Engineer: What surface does this minibinder cover on its target, a PaaI family thioesterase from Alphaproteobacteria?

The target sequence is: MTPPDAGNAAAAADVPPHFELLRDASGFGGLVGPLYIRKPRDGRTFAWGFRVADKHLNIGGIVHGGMLVTFADQCLGALAFFAAGKQPSSTVDLAASFVAPGRPGDWIECTGAVSRVTRELVFVTGRVTADDRTLVELKGIWKRLDRWLGEKPSKSPR

The 83-residue starting binder is: NRMSEMYYFRQGLKKNELTLEDAIEYIEKTPTQSDINAIMWMFFSYEELDEIQALMKEYGLSLKEAQILYLKQNPDFVERLKQ

Backbone model:
């Protein structure tokens, strides 16, 4: 039996439908990525996703818990951004419960829901999954960032 | 801090303190790809982003160029932003 063409098979099956590559502007996003987003439209829910690669694994061969938290923080932070009318926010609290390991080759998704938006805060729940398996359950709070006092809108980038 | 500036620029558009032409100039003068990506999420709805992506594909445009073309083709953009 001849070996399969691993290069072609891997490329063809890498990203599920409706996920788009996030064009990450930060160096940290490049280190942990590529990351993908599914936009919430046409009956689809907001989600982020990534394919587990060797760099995501701990020495025991399962996905680092820190990678799962990093991924969830970015996804739920984006959810908070949109829920706040696209007002920037920063993480105040993020609690994670690790309930199952991520494995090599998994397609891992993060989804979430907004529990409440106040004048200053966004409260979020989240879940990280591989297919039907829940890997992490999360609750978090984001602080909506105020405009700098006295600053006027600029007609040019600063 | 750059995202904060973009947010308040968007609020200026909604309050009629800034114009469509101001938005076009803002995008034209944005120097980095990362800020162009941030503008994409800040200024446009998901539906508008689909149209911008279609412009990129149809005309071979960069994201920056496609955002500018979209605004020129959609003079009611600022009114839609208020909804």
């Amino acid at each position: 039996m001849t070996p399969p063409d691993a290069g072609n098979a891997a490329a063809a099956a890498d990203v599920p439908p409706h996920f788009e590559l996030l064009r990450d502007a930060s160096g940290f996003g490049g280190l942990v990525g590529p990351l993908y987003i599914r936009k919430p439209r046409d009956g689809r829910t907001f989600a982020w996703g990534f394919r587990v690669a060797d760099k995501h694994l701990n020495i025991g061969g399962i996905v680092h818990g820190g990678m799962l938290v990093t991924f969830a923080d970015q996804c739920l932070g984006a959810l908070a951004f949109f829920a706040a009318g696209k007002q920037p926010s920063s993480t105040v609290d993020l609690a994670a419960s690790f309930v199952a390991p991520g494995r090599p080759g998994d397609w891992i998704e993060c989804t979430g829901a907004v529990s409440r938006v106040t004048r200053e805060l966004v409260f979020v729940t989240g879940r990280v999954t591989a297919d039907d398996r829940t890997l992490v359950e999360l609750k978090g709070i984001w602080k909506r960032l105020d405009r700098w006092l006295g600053e006027k809108p600029s007609k040019s980038p600063r | 801090n750059r995202m904060s500036e973009m947010y308040y620029f968007r609020q200026g558009l909604k309050k009629n303190e800034l114009t469509l032409e101001d938005a076009i100039e803002y995008i034209e003068k944005t120097p980095t790809q990362s800020d162009i990506n941030a503008i994409m999420w800040m200024f446009f709805s998901y539906e508008e982003l689909d149209e911008i992506q279609a412009l990129m594909k149809e005309y071979g445009l960069s994201l920056k160029e496609a955002q500018i073309l979209y605004l020129k083709q959609n003079p009611d953009f600022v009114e839609r932003l208020k909804q």

Analyst: The surface is mostly loops, with some helix and strand, and mixes charged side chains with aromatic rings and prolines. None of these binders has been made or tested, so every structure and binding outcome here is a prediction.

Engineer: The first round is Y46F, in the binder's helix 4. Does this replacement improve binding?

Analyst: The starting design has no reliable pose from which to read the tyrosine's contacts. Yes, binding is predicted to improve, and this variant becomes the parent, the design that new replacements are made on and compared with. The phenylalanine rests against target K39, P40 and F82. Removing the hydroxyl probably makes the ring easier to bury among their nonpolar parts.

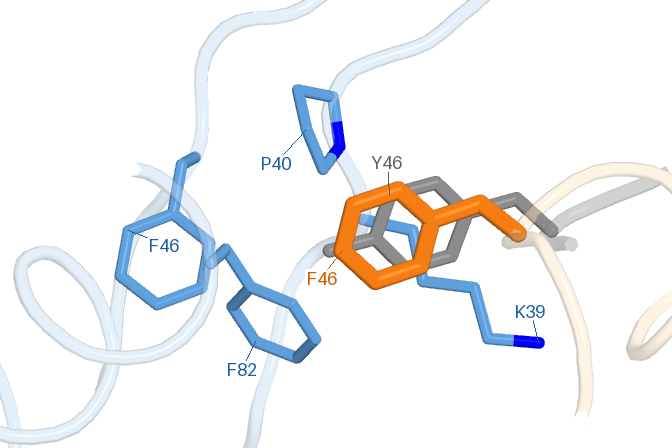
Y46F is shown with the old side chain in gray, the new one in orange, and target K39, P40, F46 and F82 in blue. Throughout, dashed lines are the polar contacts of just the one model drawn; the text goes by what most predictions agree on, which may be fewer bonds.

Engineer: S4L changes a helix 1 serine that touches target W148. Should it be carried forward?

Analyst: Yes, it seems to boost predicted binding and joins the parent. The leucine meets target P88, L145 and D146, plausibly covering nonpolar surface that serine cannot. Elsewhere, binder W41 gains target L22, binder F46 gains target R41, and binder R10 comes near target K86, while binder Y8 leaves target W148.

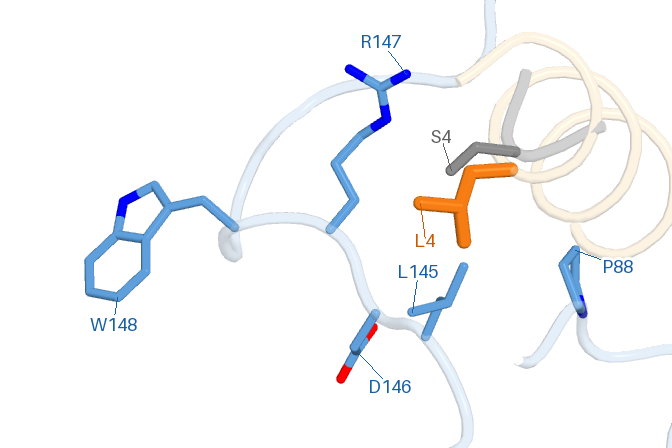
S4L is shown with target P88, L145, D146, R147 and W148.

Engineer: R10L removes that helix 1 arginine, a positive charge close to the likewise positive target K86. Is it likely to be harmful?

Analyst: Yes, the predicted harm is large, and the parent keeps arginine. The variant has no dependable pose. Relieving a repulsion ought to help, so the contacts do not explain this result.

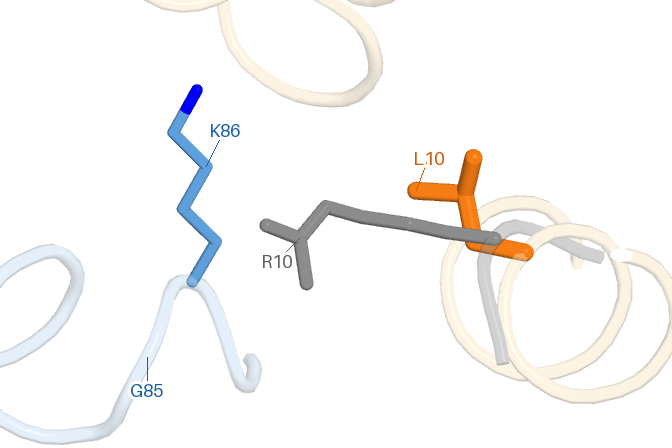
R10L appears beside target G85 and K86.

Engineer: Binder L49, in helix 4, only grazes target K39. How would L49W change engagement?

Analyst: It strengthens modelled engagement, making the parent Y46F/S4L/L49W. The tryptophan lies against target I37 and K39. Binder W41 trades target I37 for W48, A78 and F81, and binder F46 loses target R41. The larger ring may fill space that leucine leaves open and help settle binder W41 among the target's aromatics.

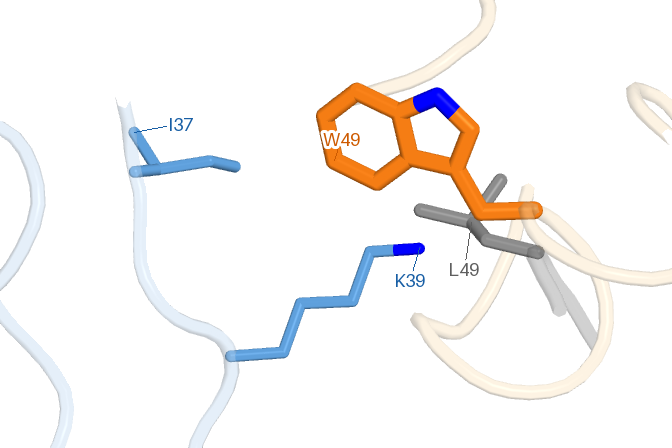
L49W is shown with target I37 and K39.

Engineer: Binder F46 now sits against target K39, P40, F82 and the target's own F46. Does F46E gain or lose affinity?

Analyst: It loses a great deal of predicted affinity and is dropped. Glutamate keeps target K39 and P40 but neither aromatic ring, and binder W49 loses target I37. New hydrogen bonds from binder R10 to the backbone of target G85 and K86 do not compensate. Despite the nearby lysine, this spot appears to favor a nonpolar ring over a negative charge.

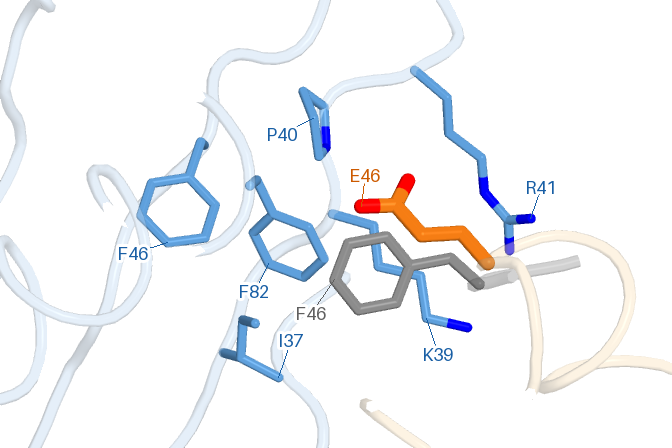
F46E is shown among target I37, K39, P40, R41, F46 and F82.

Engineer: L18I alters a binder loop residue that leans on target K155. Is it an improvement?

Analyst: No, computed binding is about the same, so leucine stays. Isoleucine makes no lasting contact with the target, which suggests that this particular contact contributes little.

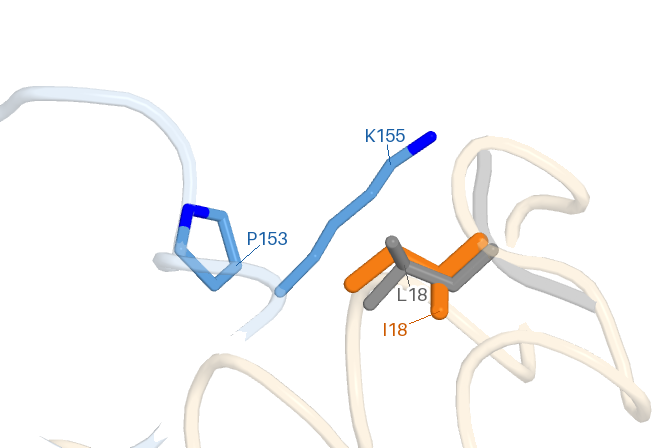
L18I appears with target P153 and K155.

Engineer: R10Q puts a neutral, polar side chain in place of the arginine near target K86. Should it go into the parent?

Analyst: No, it seems to undermine predicted binding. Glutamine only brushes target K86. Both replacements remove the like charge and both do worse, leucine more so. Arginine's length and polarity may be useful beside this target loop, though the parent's contacts do not establish why.

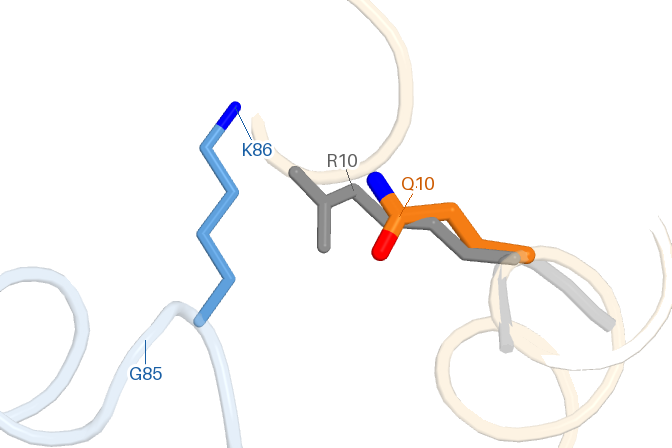
R10Q is shown beside target G85 and K86.

Engineer: Binder D50, in helix 4, forms salt bridges with target K39 and R41 and lies near the negative target E20. Is D50S likely to hurt?

Analyst: Yes, it is expected to hurt badly, and aspartate is retained. Serine holds no steady target contact. Binder M3 also loses target F81 and binder W49 loses target I37, although binder R10 and N37 gain hydrogen bonds to target G85 and D24, respectively. The salt bridges apparently outweigh any repulsion from target E20.

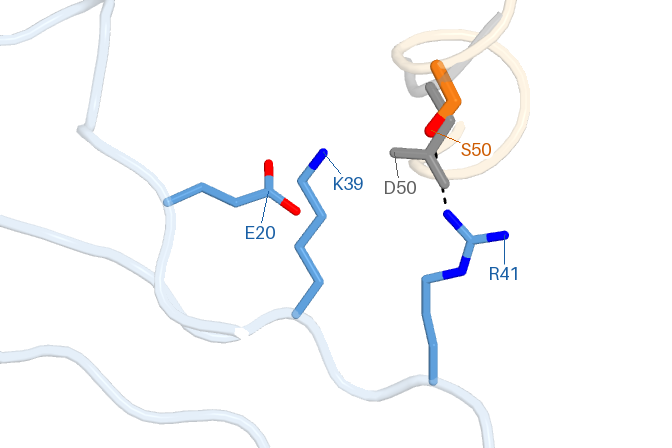
D50S is shown with target E20, K39 and R41.

Engineer: Binder Y7, in helix 1, lies along target K86, Q87 and P88. What would Y7L do to engagement?

Analyst: It weakens modelled engagement and is not kept. Of those partners, leucine reaches only P88. Binder M3 loses target F81, and binder L4 exchanges target P88 for L149. Tyrosine's broad ring probably spans this loop in a way the shorter, branched leucine cannot.

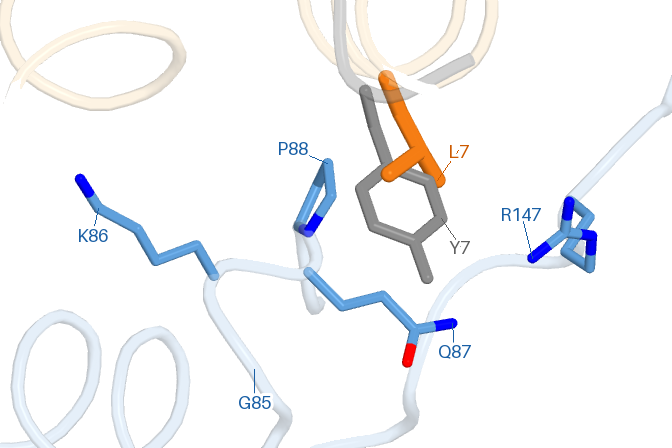
Y7L appears with target G85, K86, Q87, P88 and R147.

Engineer: M56Y replaces a helix 4 methionine in glancing contact with target R23. Is affinity gained or lost?

Analyst: Predicted affinity falls sharply, so methionine stays. Tyrosine does press against target R23, but the binder shifts, and its Y7, L18 and Y26 lose target K86, K155 and P157, respectively. Accommodating the rigid ring seems to buy one local contact at the expense of the wider fit.

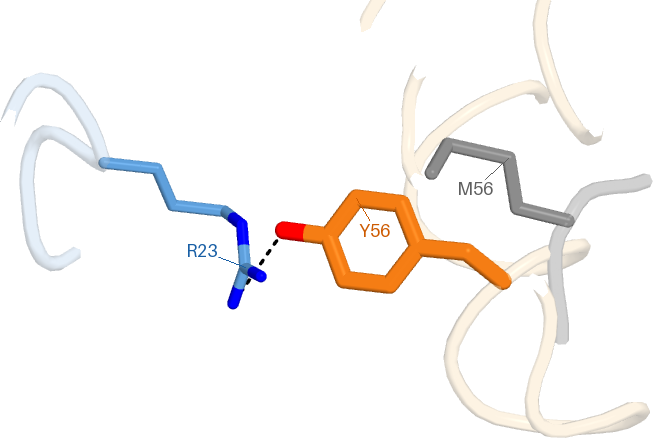
M56Y is shown beside target R23.

Engineer: Binder F9, in helix 1, rests on target K155. Does F9H improve binding?

Analyst: No, the prediction is a large regression, and the parent stands. The variant cannot be placed on the target with confidence. Histidine keeps a ring, but it may be too small or too polar for this position.

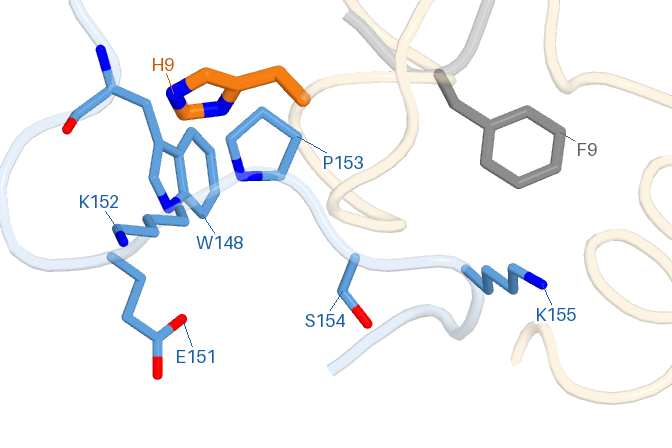
F9H is laid onto the parent's pose, with target W148 and E151 through K155.

Engineer: T32S changes a binder loop residue with no stable target contact. Should it be carried forward?

Analyst: It is optional, since predicted binding seems unaffected, and the parent keeps threonine. Serine makes no stable contact either, so the missing methyl group probably matters little.

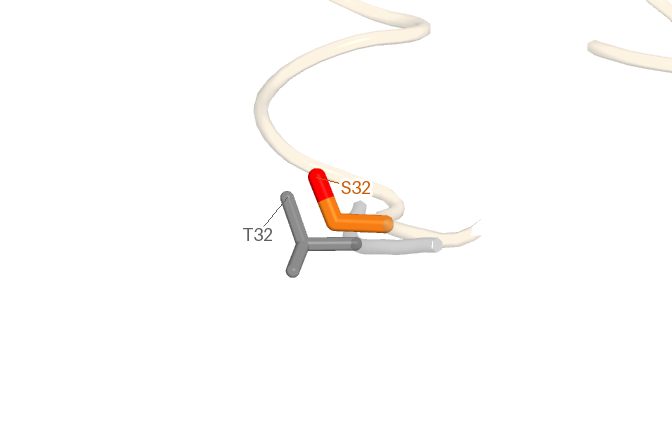
T32S is shown with no target residue close enough to draw.

Engineer: F46Q puts an uncharged amide where the binder's ring meets target K39, P40, F46 and F82. Is harm likely?

Analyst: Yes, severe harm is predicted, and phenylalanine stays. No trustworthy pose emerges, so charge alone is unlikely to explain the glutamate result. Tyrosine, glutamate and glutamine all trail phenylalanine, consistent with a site that disfavors polar groups.

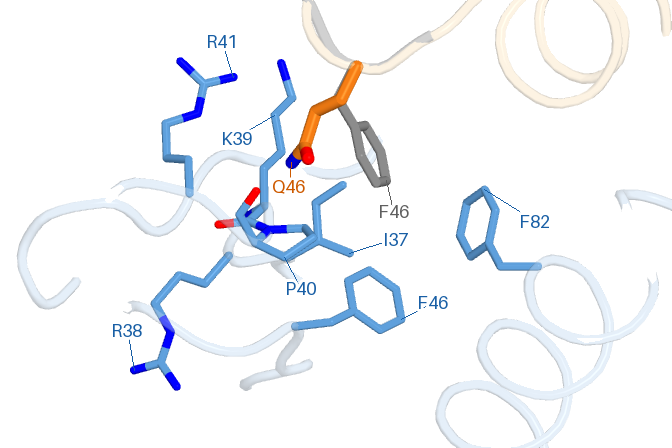
F46Q is laid onto the parent's pose, with target residues including K39, P40, F46 and F82.

Engineer: F9E places a negative charge where the binder's phenylalanine touches target K155. How would engagement change?

Analyst: Modelled engagement weakens greatly, and the replacement is set aside. A salt bridge might look plausible, but the variant has no reliable pose. The ring may be needed against the lysine's hydrocarbon stem, or within the binder itself.

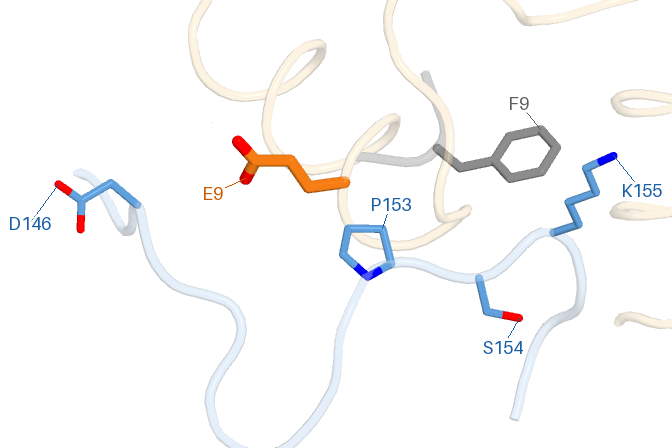
F9E is overlaid on the parent's pose, with target D146, P153, S154 and K155.

Engineer: Binder F44, in a loop, hydrogen-bonds through its backbone to target K86. Does F44I gain or lose affinity?

Analyst: It is predicted to lose heavily, so the parent is unchanged. No convincing pose remains. Isoleucine has the same backbone groups, so that bond alone does not explain the loss. Perhaps the ring helps hold the loop in shape.

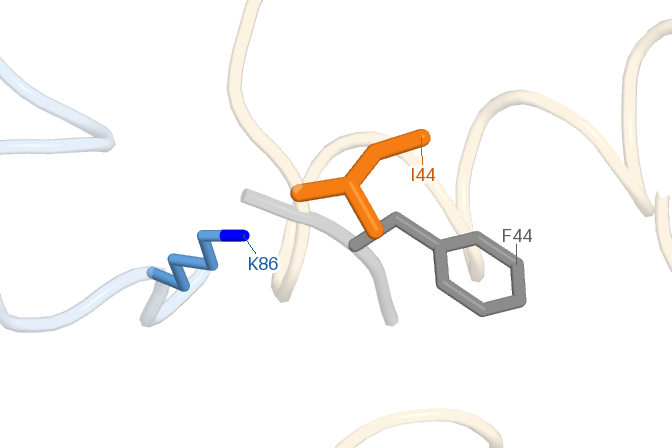
F44I is laid onto the parent's pose beside target K86.

Engineer: F44D puts an acid at that same position, whose backbone bonds to target K86. Is that an improvement?

Analyst: No, computed binding is far worse, and phenylalanine is retained. Again the pose is uncertain. Neither a branched hydrophobe nor a charge opposite to the lysine's can substitute, which fits a structural role for the ring.

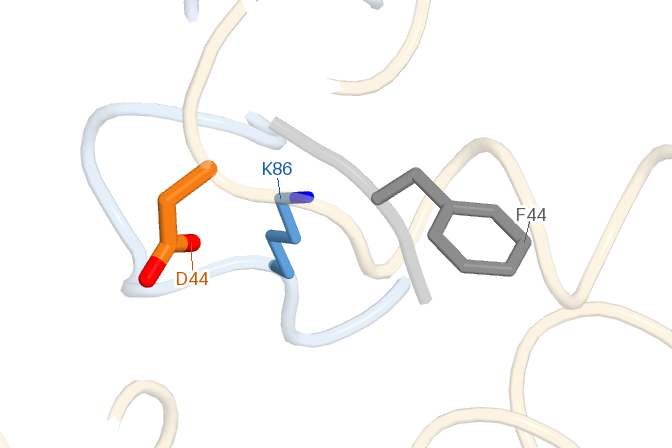
F44D is overlaid on the parent's pose beside target K86.

Engineer: F9A trims the helix 1 ring resting on target K155 to a methyl group. Should it go into the parent?

Analyst: No, it seems to undermine predicted binding severely. Alanine has no persistent target contact and the binder moves, its M3 losing target F81 and P88 and its L4 losing target P88. Together with histidine and glutamate, this suggests that nonpolar bulk here helps position helix 1.

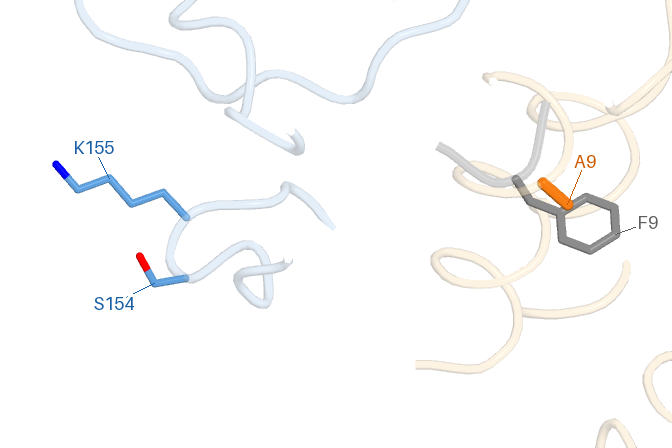
F9A is shown with target S154 and K155.

Engineer: Which design ranks highest overall?

Analyst: Y46F/S4L/L49W, which has a confidently modelled interface and is predicted to bind far better than the start.

Its sequence is: NRMLEMYYFRQGLKKNELTLEDAIEYIEKTPTQSDINAIMWMFFSFEEWDEIQALMKEYGLSLKEAQILYLKQNPDFVERLKQ

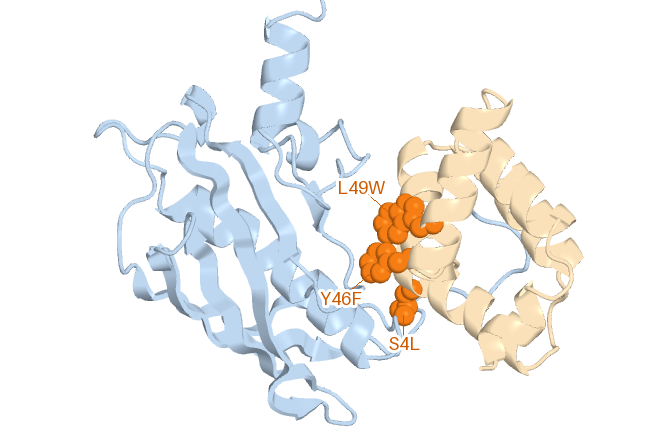
The whole final complex is shown with the target in pale blue, the binder in pale orange, and the side chains that differ from the start as orange spheres.

Engineer: What does this target want from a binder?

Analyst: The predictions favor nonpolar packing with salt bridges alongside. On binder helix 4, that means phenylalanine at 46 against target K39, P40, F46 and F82, tryptophan at 49 over target I37 and K39, and aspartate at 50 pairing with target K39 and R41. On helix 1, they favor leucine at 4 and tyrosine at 7 around target P88, and phenylalanine at 9 against target K155. Binder R10 and F44 are worth keeping, although their contacts do not show why. Binder W41 nestles among target L22, W48, A78, F81 and F82, but no round isolates its contribution.

The predictions argue against polar side chains at binder positions 9 and 46, giving up the rings at 7, 9 and 44, removing the charges at 10 and 50, and placing a bulky tyrosine at 56. Conservative replacements at binder loop positions 18 and 32 are expected to make little difference.